User: The target is a bacterial PIN domain-containing protein: MAERVYVETSVIGAYFDERADIVSSAQRYWSRLWWDEIRSRYEVAISRVVVDELSHPDFPHSQEALDLVRALPEVPIEDAVRQIVQTYIQNRVMPANPVGDALHLALASHHKCDYLLTWNCKHIANPNKFRRIRMYNLLMGLYVPFLVTPNQLIGG

The starting design is a 65-residue minibinder: ETFLDEFKEDFAKAYAEYFGVDDDDDIFDDFDLDDLDENSEDDRYLMKIYLDSFNKEFDKYYLNR

The predicted pose of the binder on its target:
Amino acid sequence: MAERVYVETSVIGAYFDERADIVSSAQRYWSRLWWDEIRSRYEVAISRVVVDELSHPDFPHSQEALDLVRALPEVPIEDAVRQIVQTYIQNRVMPANPVGDALHLALASHHKCDYLLTWNCKHIANPNKFRRIRMYNLLMGLYVPFLVTPNQLIGG
Amino acid sequence: ETFLDEFKEDFAKAYAEYFGVDDDDDIFDDFDLDDLDENSEDDRYLMKIYLDSFNKEFDKYYLNR
């Protein structure tokens, strides 16, 4: 069975991000490489949370982003996800704001995704936070996804 | 309306009621829950109303309840 990747909103955003600064350009390059050339090696999923974030009026290239993910399966949002998010916020595993970060981690963990793919290096793909994330996931009996950026998941 | 819109509105309303201030759009954007002092009764209550608002809108929006 192919490994499962939960793709978080920032990867889709970076795919269409046309800003010229070094960081935006690098994230766009790696997002497009992963999406266009690597993605087929994995079982890729999103959630309704990703769709909602892409749909926000302030989201750049919203319709193009929605088109890109239209055919992807969505992991279901269940009661357990609410309770996982509460644990993350109450124990400062994840920031309370924006709550979407905690929702993405909870969904990837609850649905036992092998990877959570993201550009959010402040709150998700952050090795300084990983030990605490792992500890609380294990205490809740949850799977511990690898938390990675597109350039870290190019195959092997 | 998205989940985030409804959640922000509920939290802003509860915050305004607790502190006796006007309910406006800036409450959510001006607020940093990561700086809360767990030894402060007001800050513990703010976390409670944040999570209560989250639970209510999560159940309504995602679980159709």

Where do they meet?

Model: The binder's third helix lies against the target's Ile77, Val81, Val85, Ile89 and Leu103, a hydrophobic surface bordered by the charged Arg48, Asp52, Glu78, Asp79 and Arg82. The binder's second helix and the following loop reach a target loop around Ala96 and Asn97. All structures and binding effects here are computed, not measured, and may be mistaken.

User: What happens with glutamate in place of the binder's Asp29?

Model: Asp29, in the second helix, has no lasting contact with the target. The mutation is predicted to leave binding about the same. Glutamate finds no partner either, so the longer acid probably makes little difference. The starting design remains the parent, the best so far and the basis for the next mutant.

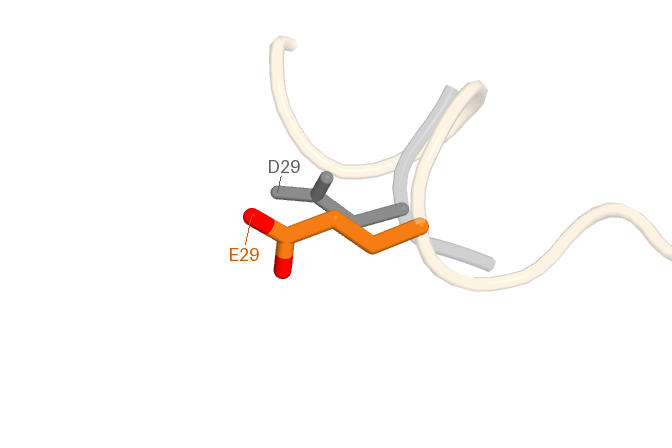
Glutamate in place of Asp29, with the old side chain gray and the new one orange; target residues, blue in close-ups, are too distant to appear. These views use one predicted model apiece and draw its polar contacts as dashes; a bond that most other predictions lack is treated as absent in the text.

User: And asparagine in place of Leu36, with methionine in place of Phe58?

Model: Leu36, in a loop, has a backbone hydrogen bond with target Arg92, while Phe58, in the third helix, rests against target Ile77, Val81, Arg82 and Leu103. The pair is predicted to diminish binding, so the parent stays. Asn36 makes no stable contact, and Met58 keeps only Arg82 and Leu103. Methionine may fill this hydrophobic patch less fully than a ring, though either mutation could be responsible.

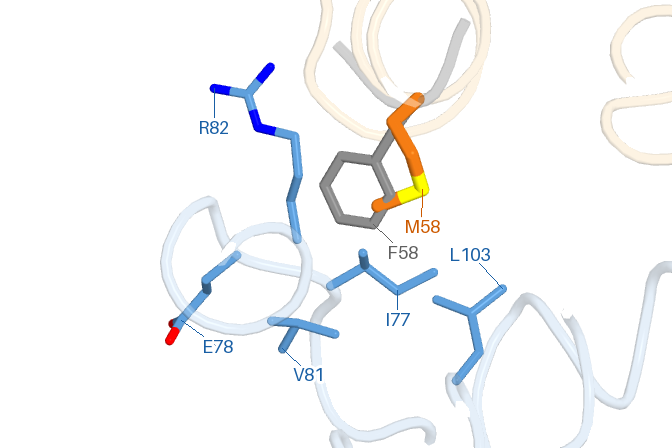
Methionine in place of Phe58, with target Ile77, Val81, Arg82 and Leu103.

User: What about serine in place of Tyr50?

Model: From the third helix, Tyr50 leans on target Ala96 and hydrogen-bonds to its backbone. This mutation is predicted to impair binding severely and is dropped. Serine only grazes Ala96, and the binder's Asp34 also loses its hydrogen bond to that backbone. Serine retains a hydroxyl but apparently lacks the reach and bulk to hold the target loop.

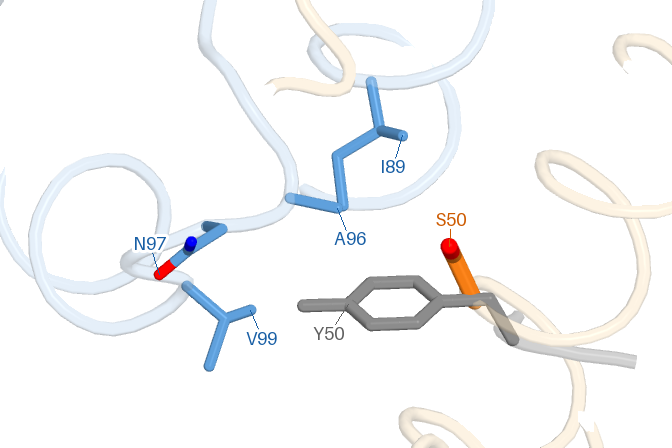
Serine in place of Tyr50, with target Ile89, Ala96, Asn97 and Val99.

User: Glutamate in place of Tyr61, plus aspartate in place of Leu63?

Model: Both sit late in the third helix. Tyr61 touches and hydrogen-bonds to target Arg48 and Asp52, and Leu63 lies against target Glu78 and Asp79. Together the mutations are predicted to diminish binding greatly, and neither is kept. The mutant cannot be placed reliably on the target. Repulsion between the new acids and the target's own is plausible, but their separate effects are unknown.

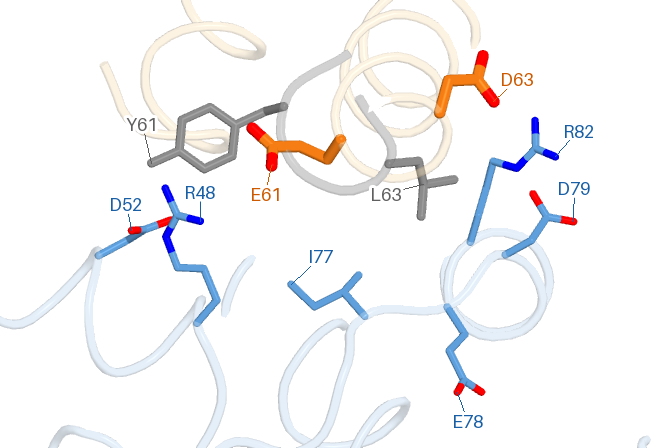
Glutamate in place of Tyr61 and aspartate in place of Leu63, with target Arg48, Asp52, Glu78 and Asp79.

User: How about serine in place of Asp59 and arginine in place of Tyr62?

Model: On the same helix, Asp59 forms a salt bridge with target Arg82, while Tyr62 contacts target Arg48 and Ile77 and hydrogen-bonds to Asp52. This combination is predicted to impair binding sharply, so the parent stands. No trustworthy bound arrangement emerges. Removing the salt bridge could matter, as could trading a ring for a positive charge near Arg48.

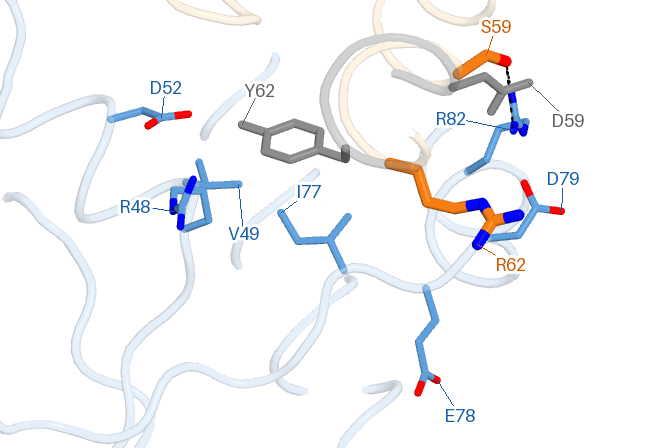
Serine in place of Asp59 and arginine in place of Tyr62, with target Arg48, Asp52, Ile77 and Arg82.

User: What does isoleucine in place of Tyr62 do?

Model: Tyr62 spans the target's Arg48, Asp52 and Ile77. The mutation is predicted to diminish binding and is set aside. Isoleucine touches target Glu78 instead, and the binder's Phe58 leaves target Leu103 while gaining Glu78 and Asp79. That shift suggests tyrosine's ring and hydroxyl help seat the helix.

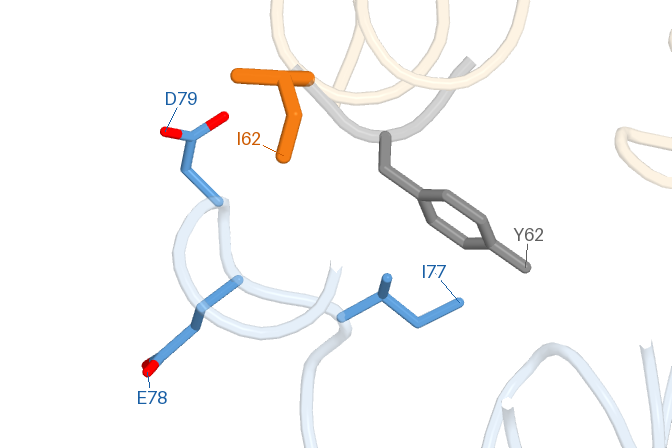
Isoleucine in place of Tyr62, with the old binder overlaid on the new pose beside target Ile77, Glu78 and Asp79.

User: And glutamate in place of Asn55?

Model: Asn55, midway along the third helix, touches target Arg82 and Gln86 and hydrogen-bonds to the latter. The mutation is predicted to boost binding. Glutamate keeps a hydrogen bond to Gln86 and adds a salt bridge with Arg82, while the binder's Phe54 gains contact with Gln86. Charge pairing is the likely benefit, and this mutant becomes the parent.

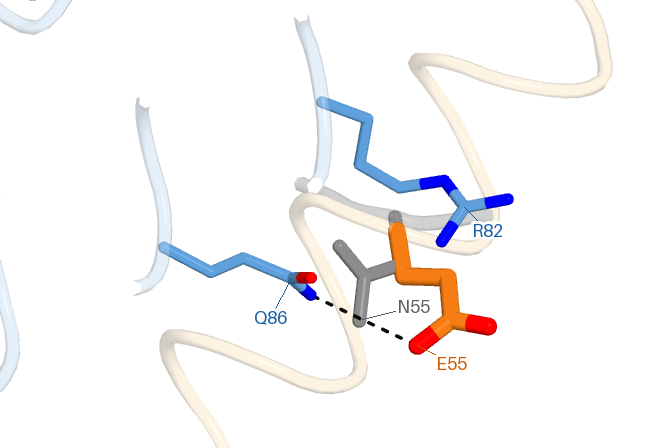
Glutamate in place of Asn55, with target Arg82 and Gln86.

User: Isoleucine in place of Leu33?

Model: Leu33 is a loop residue resting on target Ala96. Predicted binding is essentially unchanged, so leucine stays. Isoleucine touches Ala96 too, and the binder's Asp34 gains a hydrogen bond to the backbone of target Asn97, while binder Phe28 loses contact with Asn97. These similar hydrophobic side chains seem to serve about equally well.

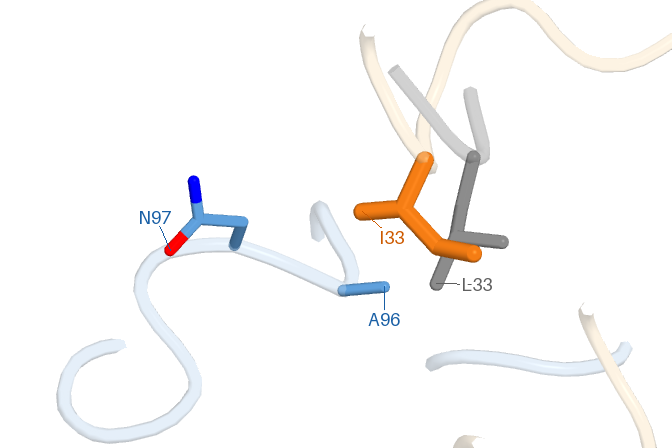
Isoleucine in place of Leu33, with target Ala96 and Asn97.

User: What about leucine in place of Phe28?

Model: Phe28, in the second helix, lies against target Asn97. The mutation is predicted to neither improve nor impair binding appreciably, and it is not adopted. A backbone hydrogen bond to Asn97 replaces the ring's packing, and the binder's Phe3 reaches target Leu103. The gains may offset the loss.

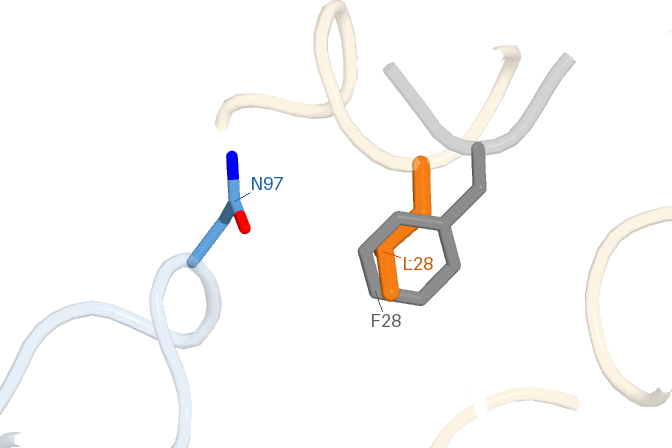
Leucine in place of Phe28, with target Asn97.

User: And glutamate in place of Asp5?

Model: Asp5, in the first helix, has no regular partner on the target. This mutation is predicted to improve binding. Glutamate has none either, so the contacts do not explain the gain. The new parent carries Glu5 and Glu55.

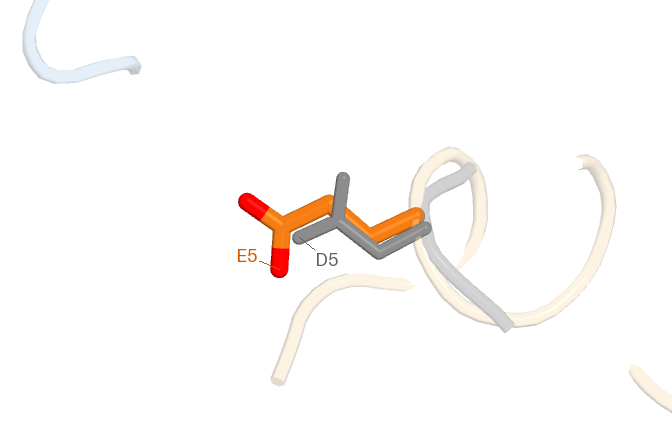
Glutamate in place of Asp5, with no target residue near enough to draw.

User: Methionine in place of Leu33, with histidine in place of Tyr62?

Model: In this parent, Leu33 touches target Ala96, and Tyr62 lies against target Arg48, Val49 and Ile77 while hydrogen-bonding to Asp52. The pair is predicted to diminish binding drastically and is discarded. The mutant's position on the target is uncertain. Losing Tyr62 is a reasonable suspect, given the result with isoleucine there, but methionine may contribute.

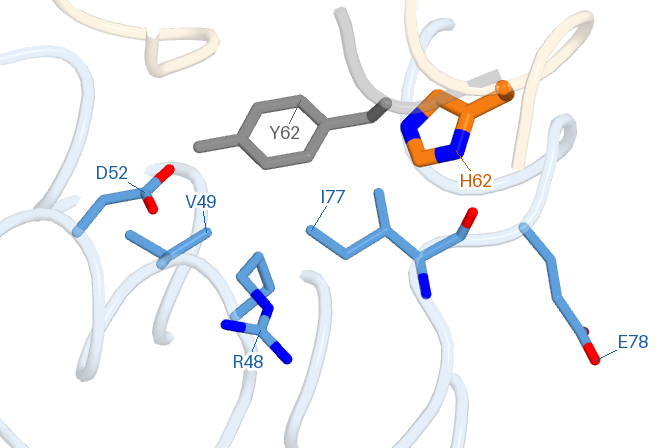
Histidine in place of Tyr62, with target Arg48, Val49, Asp52 and Ile77.

User: What comes of glutamate in place of Tyr50 and valine in place of Leu63?

Model: Tyr50 now contacts target Ile89 as well as Ala96, with its hydrogen bond to the Ala96 backbone intact. Leu63 touches target Glu78 and Asp79. These mutations are predicted to impair binding heavily, leaving the parent as it is. There is no dependable model of the new contacts. As with serine at position 50, losing the ring may be costly, although valine's share is unresolved.

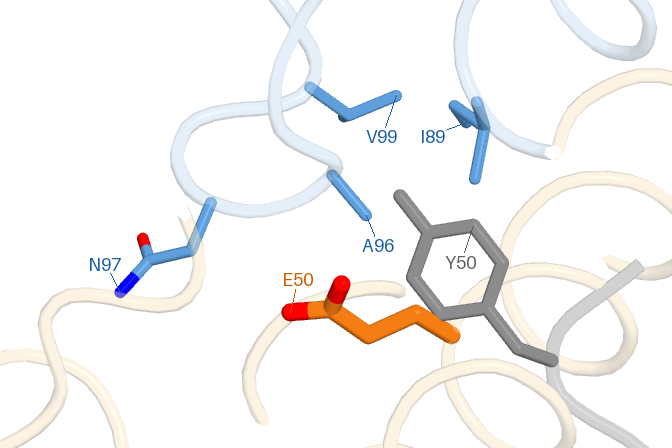
Glutamate in place of Tyr50, with target Ile89, Ala96, Asn97 and Val99.

User: Histidine in place of Tyr61?

Model: Tyr61 both packs against and hydrogen-bonds to target Arg48 and Asp52. Binding is predicted to stay roughly level, and the parent is retained. Histidine merely brushes Asp52, while the binder's Phe3 picks up target Val99. Tyr61's contacts therefore seem more dispensable than those of neighboring Tyr62.

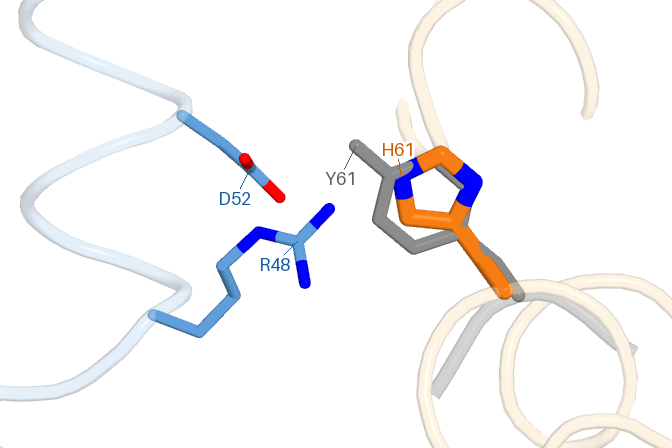
Histidine in place of Tyr61, with target Arg48 and Asp52.

User: How about serine in place of Asp10?

Model: Asp10 sits in the first helix without consistently touching the target. The mutation is predicted to have little effect on binding and is not carried forward. Serine also lacks a partner, which may be why. Target Leu103 gains contact with the binder's Phe3 and loses it with Phe54.

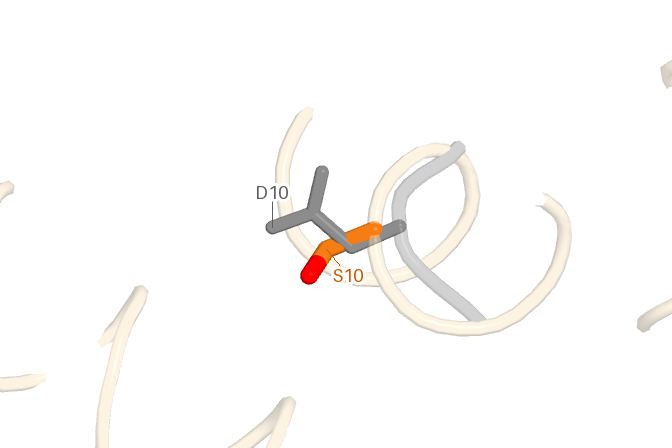
Serine in place of Asp10, with no target residue close enough to show.

User: Glutamate in place of Phe28, plus glutamine in place of Arg65?

Model: Phe28 contacts target Asn97. Arg65, at the binder's end, forms a salt bridge with target Asp79 but sits near the like charge of target Arg82. The pair is predicted to impair binding, so the parent holds. Neither new residue engages the target steadily. The lost packing, the lost salt bridge or both could account for this.

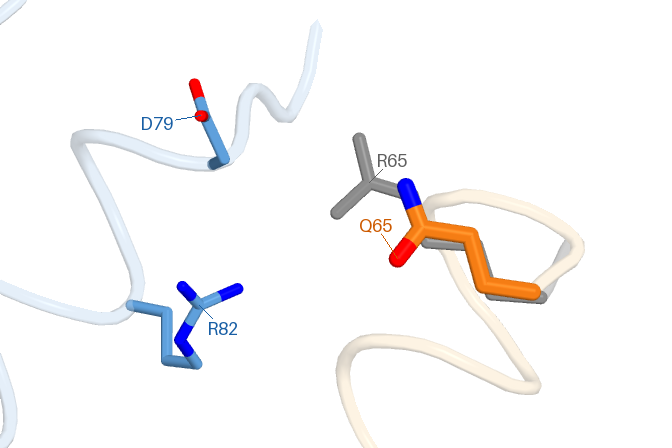
Glutamine in place of Arg65, with target Asp79 and Arg82.

User: What if glutamate in place of Phe28 comes with histidine in place of Tyr61?

Model: The parent's Phe28 meets target Asn97, and its Tyr61 meets target Arg48 and Asp52. This pairing is predicted to diminish binding and is dropped. His61 hydrogen-bonds to Asp52, but Glu28 has no lasting contact. Since histidine alone is about neutral, glutamate is the likelier cause, perhaps because it gives up packing against the target loop.

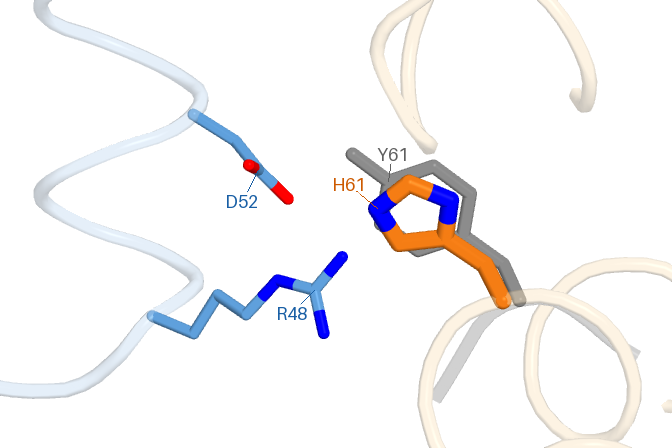
Histidine in place of Tyr61 in the double mutant, with target Arg48 and Asp52.

User: And threonine in place of Phe28?

Model: Phe28 lays its ring against target Asn97. The mutation is predicted to impair binding, so phenylalanine stays. Threonine scarcely reaches Asn97, and the binder's Tyr50 loses contact with target Ile89. A short polar side chain probably covers this loop less well than phenylalanine or leucine.

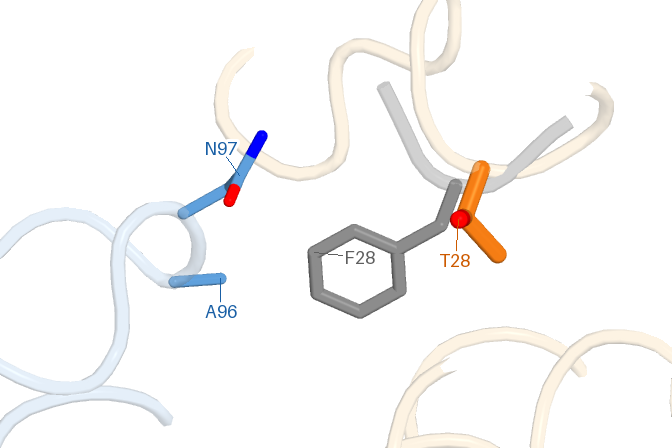
Threonine in place of Phe28, with target Ala96 and Asn97.

User: What about tyrosine in place of Phe28, with histidine in place of Tyr61?

Model: Again, Phe28 touches target Asn97, and Tyr61 hydrogen-bonds to target Arg48 and Asp52. The combination is predicted to boost binding, and this mutant becomes the parent. Tyr28 still rests on Asn97, makes a backbone hydrogen bond with it, and hydrogen-bonds to the backbone of target Ala96 and Val99. Nearby, the binder's Asp29, Phe31 and Leu33 gain contacts with target Asn97, Ala96 and Ile89, respectively. His61 has no steady partner and is about neutral alone, so the gain probably comes from tyrosine, which keeps the ring and adds a hydroxyl suited to exposed backbone.

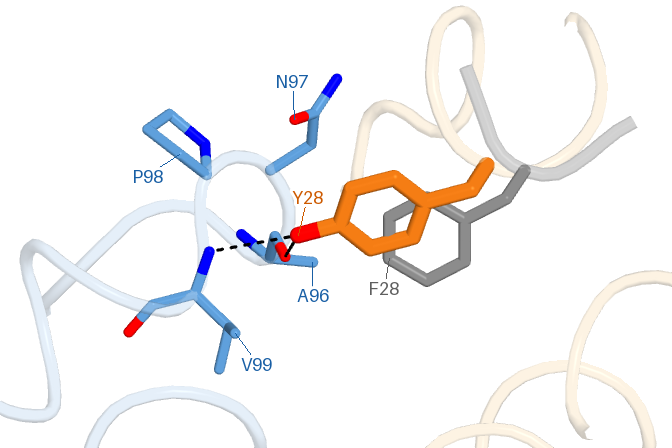
Tyrosine in place of Phe28, with target Ala96, Asn97, Pro98 and Val99.

User: Which design comes out best overall?

Model: The predictions favor this sequence: ETFLEEFKEDFAKAYAEYFGVDDDDDIYDDFDLDDLDENSEDDRYLMKIYLDSFEKEFDKHYLNR

It has glutamate in place of Asp5, tyrosine in place of Phe28, glutamate in place of Asn55 and histidine in place of Tyr61. Together these are predicted to improve binding greatly over the start, and the interface is modelled with confidence.

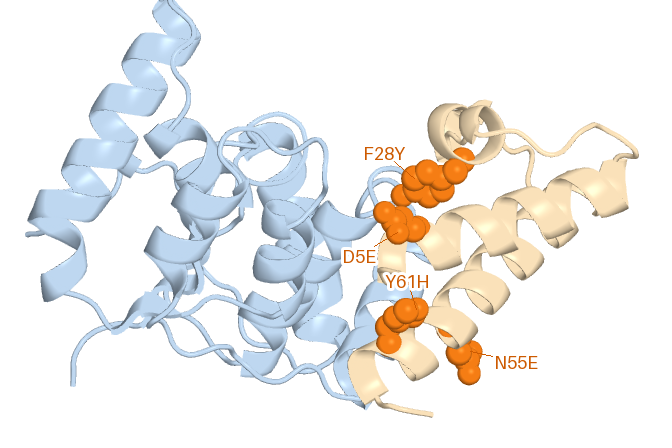
The whole final complex, with the target pale blue, the binder pale orange and side chains that differ from the start as orange spheres.

User: So what does this target want from a binder?

Model: The predictions favor a helix that lays large hydrophobic side chains, the binder's Leu51, Phe54 and Phe58, across the target's nonpolar surface, though no mutant tests these individually. They favor tyrosines at binder positions 28 and 50, packing against the target loop around Ala96 and hydrogen-bonding to its backbone, and another at 62, reaching target Arg48, Asp52 and Ile77. Acids at binder positions 55 and 59 complement target Arg82. Glutamate at binder position 5 is favored for no visible reason, while 61 tolerates histidine and 33 tolerates isoleucine.

The predictions argue against replacing the binder's Tyr50 or Tyr62, and against threonine or glutamate at 28. They also disfavor placing acids at both 61 and 63, close to the target's Asp52, Glu78 and Asp79. At this interface, added negative charge appears most useful where it can pair with target Arg82.